# Shaping a minibinder against a DUF1993 protein

The target was a protein containing DUF1993, a domain of unknown function, and the binder was a helical miniprotein of 78 residues.

Target sequence: MTSLHDLTVPAFRRGFASLSAILTTGEAFARDTGVAESEMLDTRLIADMAPLTAQVQRASDTAKGAMVRIGGVPTVAMADDETTFAALQQRIAATLAFLDTVPRDAIDGKESTPVTLVTRSQTFEFTAQSYVLGFVLPNFYFHITTAYALLRMRGVPIGKMDYLGR

Starting binder: DEEARRRFIRRARNIVDKLEDNLDFTPERALDTVEAYREKYPGEQEEAVEELLEIVKNSKSFDELIERIEKLIARLER

The two are predicted to dock like this:
């Protein structure tokens, strides 16, 4: 059995480091090309998909939610009112700081613990392990990848190695 | 005031949007975001905040929750 802490926290840290870097490049690009910050942040792939701001918020929420649901630790609540690149960077930093507070033993040893996720359309029943592998990691990467794609679509000079980070 | 009212309405609409579209967003998470709003903007829209908290705590389904939040928003926009 692999450590759930080692499957999640390092992945979140690496993903957030990459997200922070591409947002920094996106901010510089907006400034250098005269694109309004709000226009960059409100960018969507299509009308019914969430904008760049929400993709960052949802990546953050996915990481926080995993620690809370598996570890039973108190969350850090966030108002979801970011309207600038700087505010999004502050959210990433706050999420990373929260991850730093989660003890390994709150997460490890929980692999078979039931996790129930109730959504509008259905109730998902997981173990903590299947929750991590089947929902948490896929969802986290979905949102970071979408954020990358939105920045790329706007012309931000980033490539796959910026997303992968190493 | 008017800016505070718009800020609260934006928060409430964001909750509805997430409940409709974000599989990882739950009433528990909605409660956390309302509390964060209260902490960040103390005293703003106090009655509406309390009503939103009651709605989030006590609605029995996603559909009821969304409907009640939308009714609250509609009242504040009028």
């Amino acid at each position: 059995m692999t450590s759930l802490h080692d499957l999640t926290v390092p992945a979140f840290r690496r993903g957030f480091a990459s997200l922070s870097a591409i947002l920094t490049t996106g901010e510089a690009f907006a400034r250098d090309t005269g694109v309004a910050e709000s226009e960059m942040l409100d960018t969507r792939l299509i009308a019914d998909m969430a904008p760049l701001t929400a993709q960052v918020q949802r990546a953050s929420d996915t990481a926080k939610g995993a620690m809370v649901r598996i570890g039973g630790v108190p969350t850090v609540a966030m108002a979801d009112d970011e309207t600038t690149f700087a505010a999004l960077q502050q959210r990433i930093a706050a999420t990373l700081a929260f991850l730093d507070t989660v003890p390994r033993d709150a997460i490890d040893g929980k692999e078979s613990t039931p996790v129930t996720l109730v959504t509008r359309s259905q109730t998902f029943e997981f173990t903590a392990q299947s929750y991590v592998l089947g929902f948490v990691l896929p969802n986290f990467y979905f949102h970071i990848t979408t954020a990358y794609a939105l920045l790329r679509m706007r012309g931000v000079p980033i490539g796959k190695m910026d997303y992968l980070g190493r | 005031d008017e800016e505070a009212r718009r800020r609260f309405i934006r928060r409430a609409r964001n909750i509805v949007d997430k409940l409709e579209d974000n599989l990882d967003f739950t009433p528990e998470r909605a409660l956390d975001t309302v509390e964060a709003y209260r902490e960040k903007y103390p005293g703003e829209q106090e009655e509406a905040v309390e009503e939103l908290l009651e709605i989030v705590k006590n609605s029995k389904s996603f559909d009821e929750l969304i409907e009640r939040i939308e009714k609250l928003i509609a009242r504040l926009e009028r």

The site on the target combined charged helical residues (R58, D61, R69), a loop running from A77 through the acidic D80 and D81, and a patch around L117, T119, R120 and F135. The binder faced it with helices 1, 2 and 4 and adjoining loops.

All structures and binding effects here came from computation, not experiment. Each mutant was built on and compared with the parent, the best design up to that point. Target residues are labelled as such below, and all others belong to the binder.

## 1. N14Q+K18N+L23P

N14Q+K18N+L23P was predicted to be a far stronger binder than the starting design, and became the parent. On helix 1, Q14 gained a hydrogen bond to the backbone of target D80, while N18 traded lysine's salt bridges with target D61 and D80 for a hydrogen bond to target R58. In the following loop, P23 kept leucine's packing against target T119 and F135 and added target L117. Proline may also have stiffened the loop, but no single mutation could be credited.

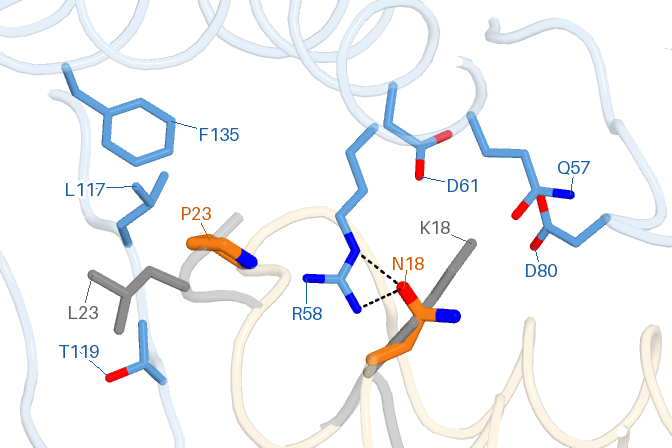
L23P and K18N near target R58, D61, L117 and F135, with old side chains gray, new ones orange and target residues blue. In every panel, a dashed line is a polar contact in that particular model; the text counts only contacts that most of the models share.

## 2. N22R+F62I+D63L

With N22R+F62I+D63L in place, the modelled target was engaged far worse than by the parent. Loop residue N22 had lain against target R58 and hydrogen-bonded to target D61. Arginine bridged to target D61 and D80 but approached the positive target R91. On helix 4, I62 still touched target R120, whereas L63 forfeited the salt bridge to it, and the binder shifted position.

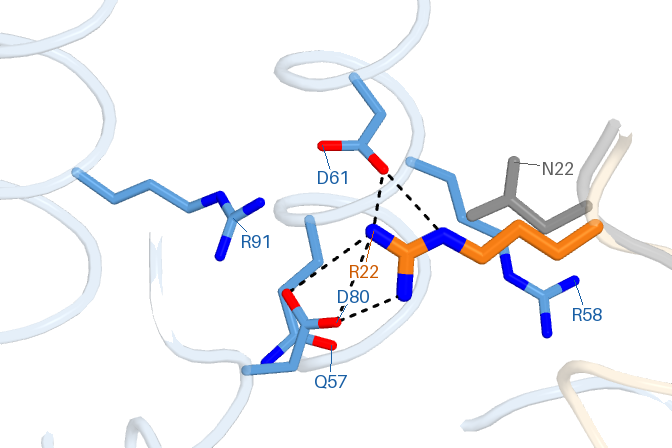
N22R beside target R58, D61, D80 and R91.

## 3. N18E

The N18E mutant was expected to associate with the target less readily than the parent. Glutamate turned the hydrogen bond to target R58 into a salt bridge, but placed negative charge near target D61. A neutral amide probably suited this mixed-charge spot better.

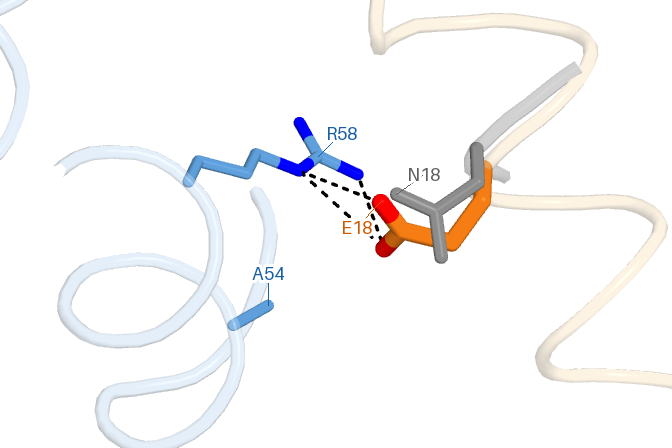
N18E with target A54 and R58.

## 4. E20D+N22D+R29I

The predicted effect of E20D+N22D+R29I on binding was a large reduction. D20 preserved helix 1's salt bridge to target R120. D22 paired with target R58 but put like charge beside target D61, formerly its hydrogen-bond partner. On helix 2, I29 abandoned arginine's salt bridges to target D61 and D80, so either of these last two changes could have been costly.

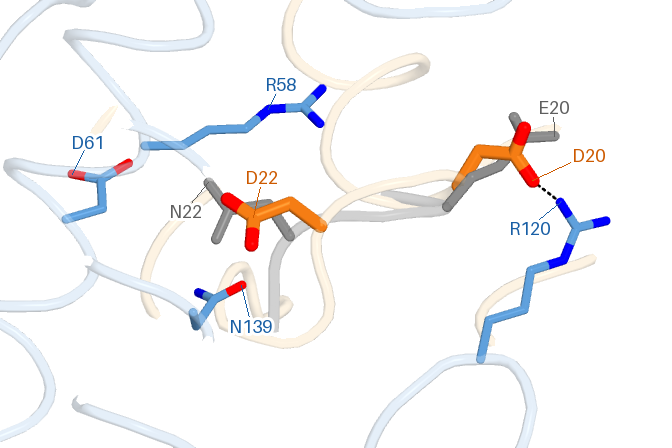
N22D and E20D among target R58, D61 and R120.

## 5. Q14H+L19W+F25V

Our model suggested that Q14H+L19W+F25V greatly hindered recognition of the target. H14 still hydrogen-bonded to target D80, W19 leaned more fully on target R120, and V25 lost a marginal contact with target D80. Elsewhere, E20 lost its salt bridge and P23 left target T119, perhaps because the altered side chains disturbed the end of helix 1.

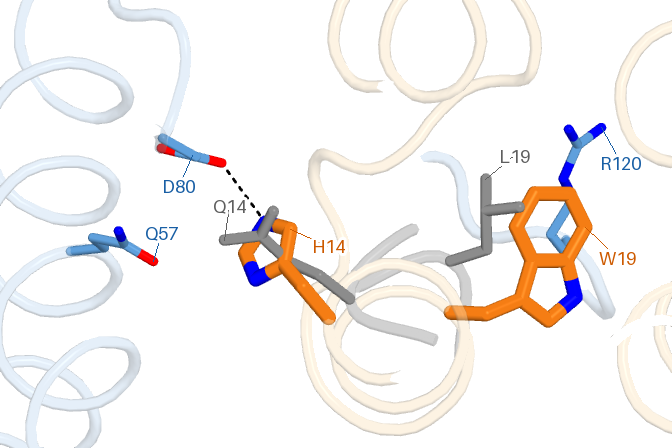
Q14H and L19W near target D80 and R120.

## 6. P23I

Our model estimated that P23I diminished binding. Isoleucine retained proline's three packing partners and added target F124, so the contacts did not explain the decline. Proline's restraint of the backbone may have mattered more than extra hydrophobic surface.

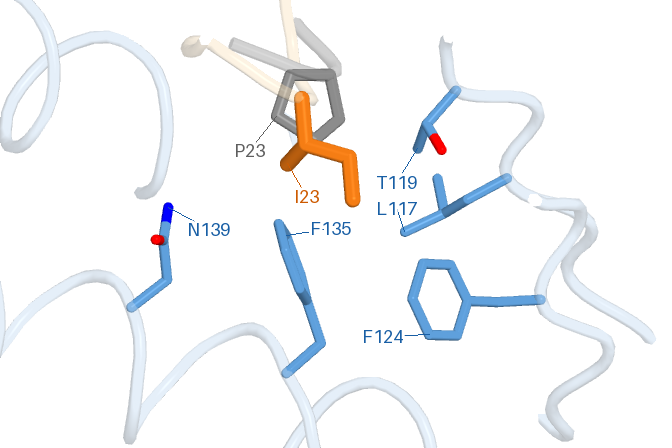
P23I against target L117, T119, F124 and F135.

## 7. R11F+L19N+N22R

As a variant of the parent, R11F+L19N+N22R was a far weaker binder in the prediction. F11 rested on target A79 but could not reproduce arginine's hydrogen bonds to the backbone of target A79 and D80. R22 again reached target D61 and D80, this time crowding the positive target R58. The binder moved, carrying N19 from target R120 toward target A50 and breaking N18's hydrogen bond.

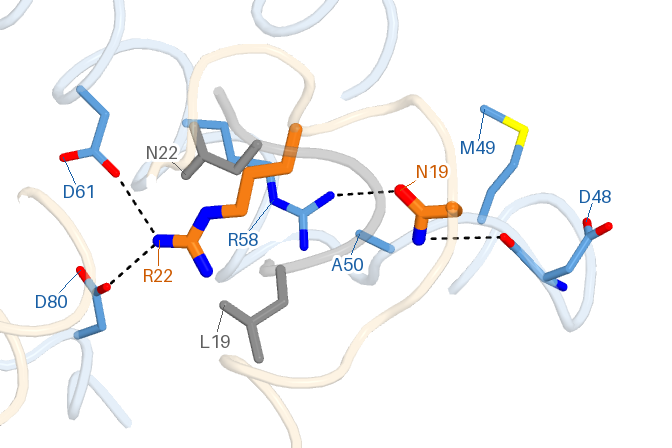
N22R and L19N near target A50, R58, D61 and D80.

## 8. N22W

With N22W in place, predicted engagement of the target was worse than the parent's. Tryptophan covered target R58 and D61 without asparagine's hydrogen bond, and R11, E20 and P23 each lost a contact. The position seemed to suit a small, neutral, polar residue, consistent with the earlier arginine and aspartate mutants.

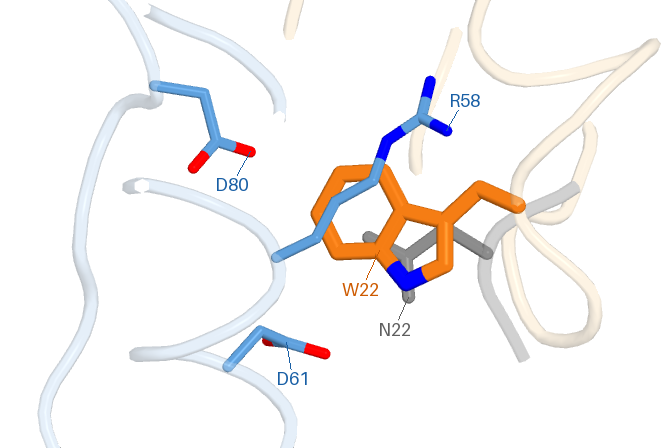
N22W with target R58, D61 and D80.

## 9. R11E+K40E+F62M

The R11E+K40E+F62M mutant was predicted to associate far less readily than the parent, and could not be placed reliably on the target. R11 and helix 2's K40 had hydrogen-bonded to the backbone of the target's acidic loop, while F62 had rested on target R120. Two charge reversals facing that loop plausibly caused repulsion, although no new contacts could be read.

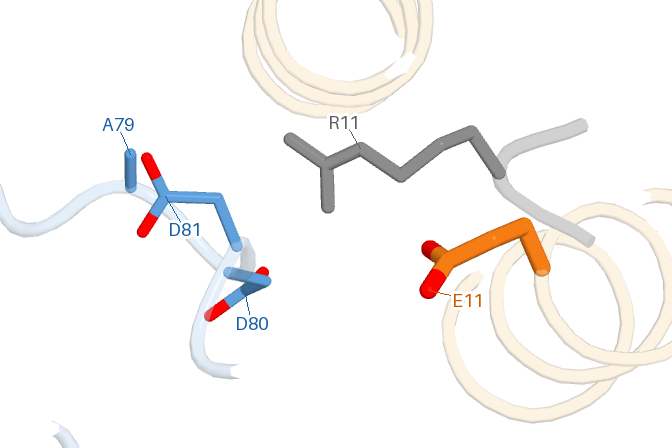
R11E near target A79, D80 and D81.

## 10. R29E

The computed effect of R29E on binding was a reduction. Glutamate only grazed target R69, surrendering the salt bridges to target D61 and D80, and P23 slipped off target L117 and T119. Arginine's pairing with two acids apparently outweighed its proximity to the positive target R91.

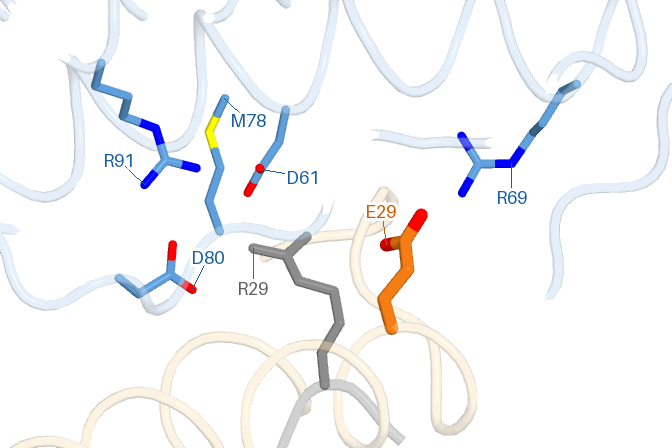
R29E among target D61, R69, D80 and R91.

## 11. R11M+D24S+K40G

Our model suggested that R11M+D24S+K40G hindered recognition. M11 and G40 had no stable hold on the target's acidic loop, which both basic residues had reached. In the binder's loop, S24 replaced aspartate's salt bridge to target R69 with a backbone hydrogen bond. Removing three well-placed charges probably contributed, though their shares were unresolved.

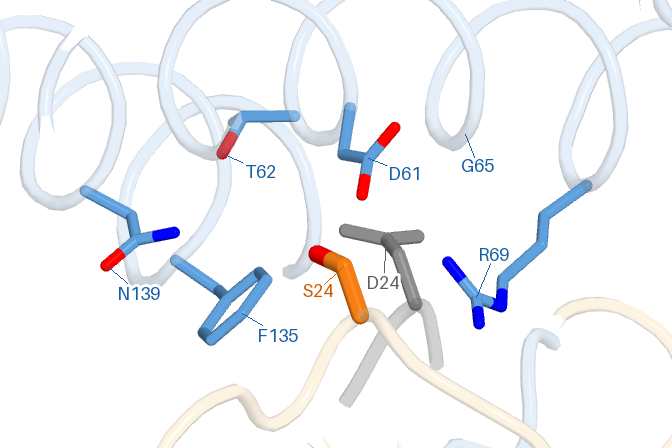
D24S near target D61, T62 and R69.

## 12. V34A

Our model estimated that V34A left binding about unchanged, and the parent was retained. Neither side chain at this helix 2 position made lasting contact with the target, which fitted the neutral result.

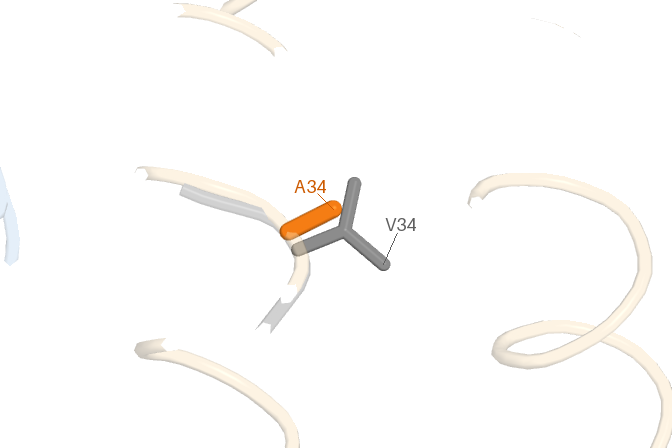
V34A, with no target residue close enough to draw.

## 13. D17E

D17E was predicted to be a stronger binder than the parent, and replaced it. On helix 1, D17 had hydrogen-bonded to target R58 through its backbone, whereas E17 formed a salt bridge with target R44. One extra methylene probably gave the same charge the reach it needed.

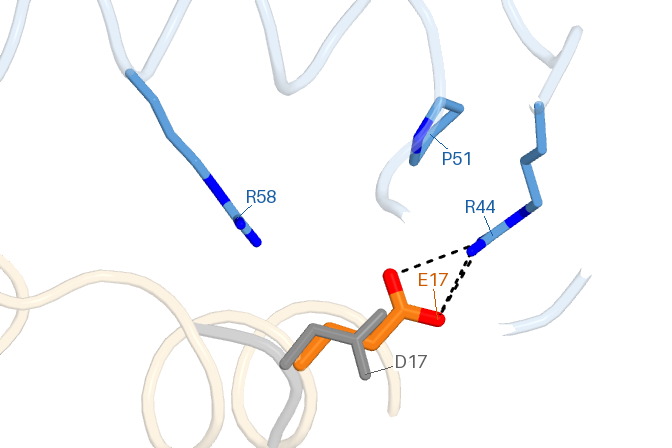
D17E with target R44, P51 and R58.

## 14. R10H+F25L+A36M

With R10H+F25L+A36M in place, the modelled target was engaged far worse than by the new parent. On helix 2, M36 spread across target A77, M78 and A79, where alanine had only brushed the last. Position 10 had no consistent contact before or after, and L25 lost only a faint touch on target D80. These contacts left the drop unexplained, though F25 may have supported the binder's own loop.

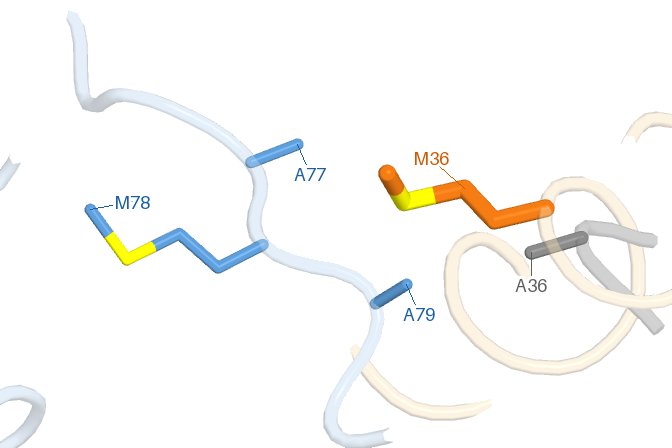
A36M against target A77, M78 and A79.

## 15. I9V+A36M+Y37W

The I9V+A36M+Y37W mutant was expected to associate more readily than the parent, and took its place. Position 9 stayed clear of the target, and M36 again covered target A77 to A79. W37 hydrogen-bonded to the backbone of target A79, which tyrosine had not reached. T33 and Y41 also gained contacts, suggesting that helix 2 sat more snugly against the target's loop. Since A36M appeared in mutants with opposite outcomes, its own contribution remained uncertain.

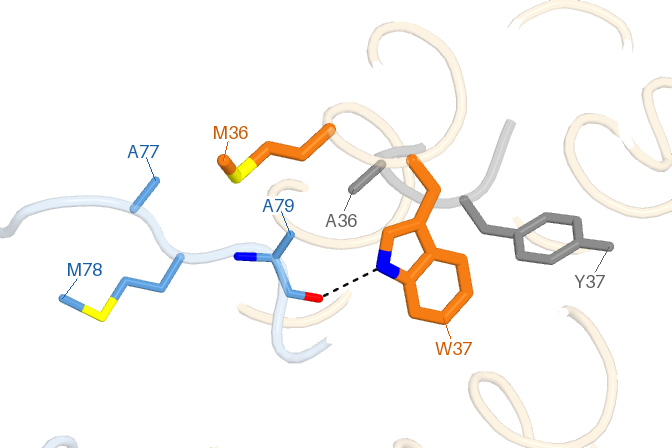
A36M and Y37W beside target A77, M78 and A79.

## 16. E20P+D24L+R29E

The predicted effect of E20P+D24L+R29E was a large reduction in binding. P20 pressed on target R120, which glutamate had only skimmed in this parent, but proline may have distorted helix 1. L24 exchanged the salt bridge to target R69 for packing on target T62, L117 and F135. E29, already unfavorable alone, again gave up both salt bridges.

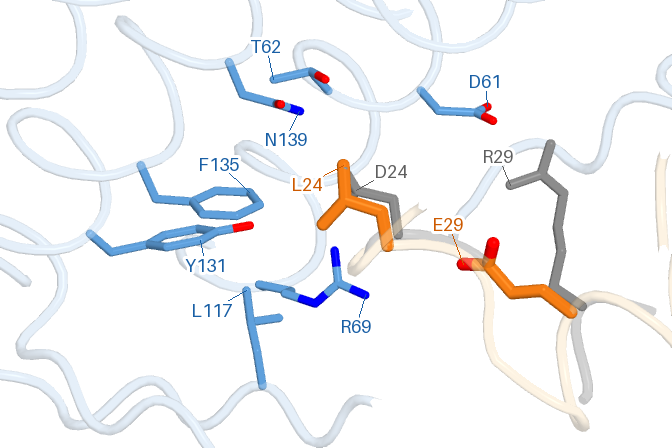
D24L and R29E near target D61, R69, L117 and F135.

## 17. L19V+P23A+F62V

Our model suggested that L19V+P23A+F62V hindered recognition. V19, like leucine, scarcely met target R120. A23 gained a backbone hydrogen bond to target R69, but both it and V62 lost contact with target T119, and M36 withdrew from target A77 and M78. Smaller side chains and a freer loop may have loosened the fit.

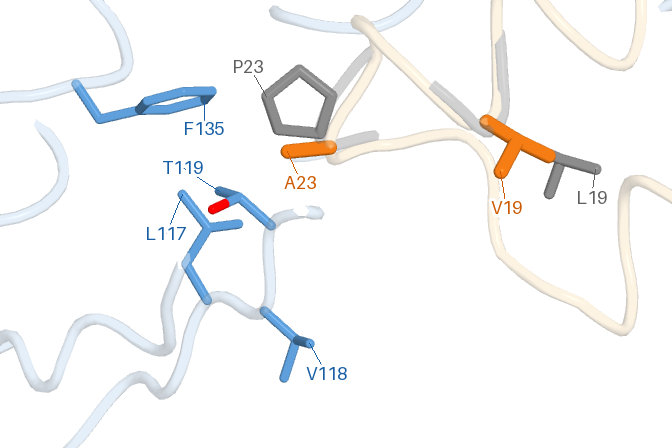
P23A and L19V with target L117, T119 and F135.

## 18. Y41H

Our model estimated that Y41H diminished binding. In the loop after helix 2, tyrosine had packed against and hydrogen-bonded to target D81. Histidine, probably too short, did neither, and T33 and W37 also lost their contacts with target A79.

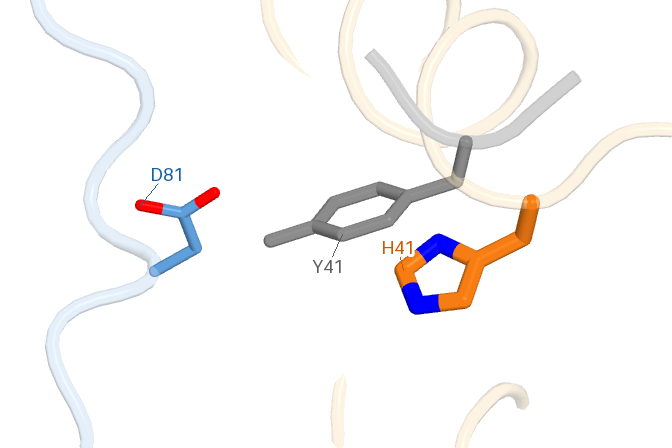
Y41H near target D81.

## The final design

The best design was mutant 15, carrying I9V+N14Q+D17E+K18N+L23P+A36M+Y37W. It was predicted to bind far better than the starting design, with a confidently modelled interface.

Final binder: DEEARRRFVRRARQIVENLEDNPDFTPERALDTVEMWREKYPGEQEEAVEELLEIVKNSKSFDELIERIEKLIARLER

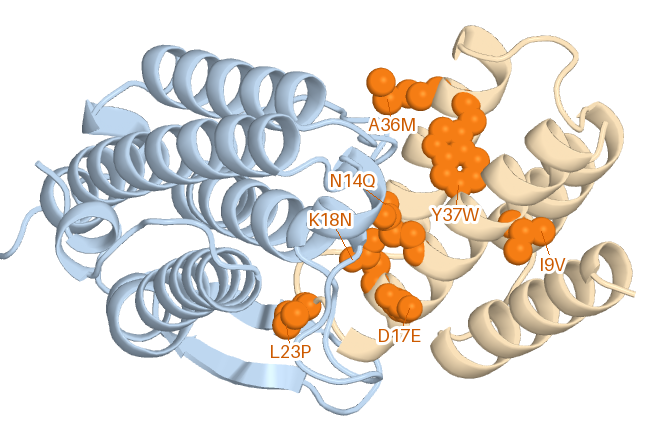
The final complex, with the target pale blue, the binder pale orange and side chains that differ from the start as orange spheres.

## What the target wanted

Around target R58 and D61, the predictions favored small neutral amides at binder positions 18 and 22. Charged residues fitted where they had suitable partners: E17 with target R44, D21 with target R58, D24 with target R69, and R29 with target D61 and D80. Of these, only E17 and R29 were tested by single mutations.

On the neighboring patch, the predictions favored proline at 23 against target L117, T119 and F135, while F62, D63 and I66 held target R120. Along the target's acidic loop, Y41 had the clearest support. Q14, M36, W37 and the basic R11 and K40 were supported only through combined mutations.

The predictions argued against acids at 18 or 29, bulk at 22, replacing P23 and shortening Y41. Less certainly, they disfavored acids facing target D80 and D81, charge at 22 and replacing F25. An extra contact often failed to improve predicted binding when it came with a nearby like charge or displaced an existing interaction.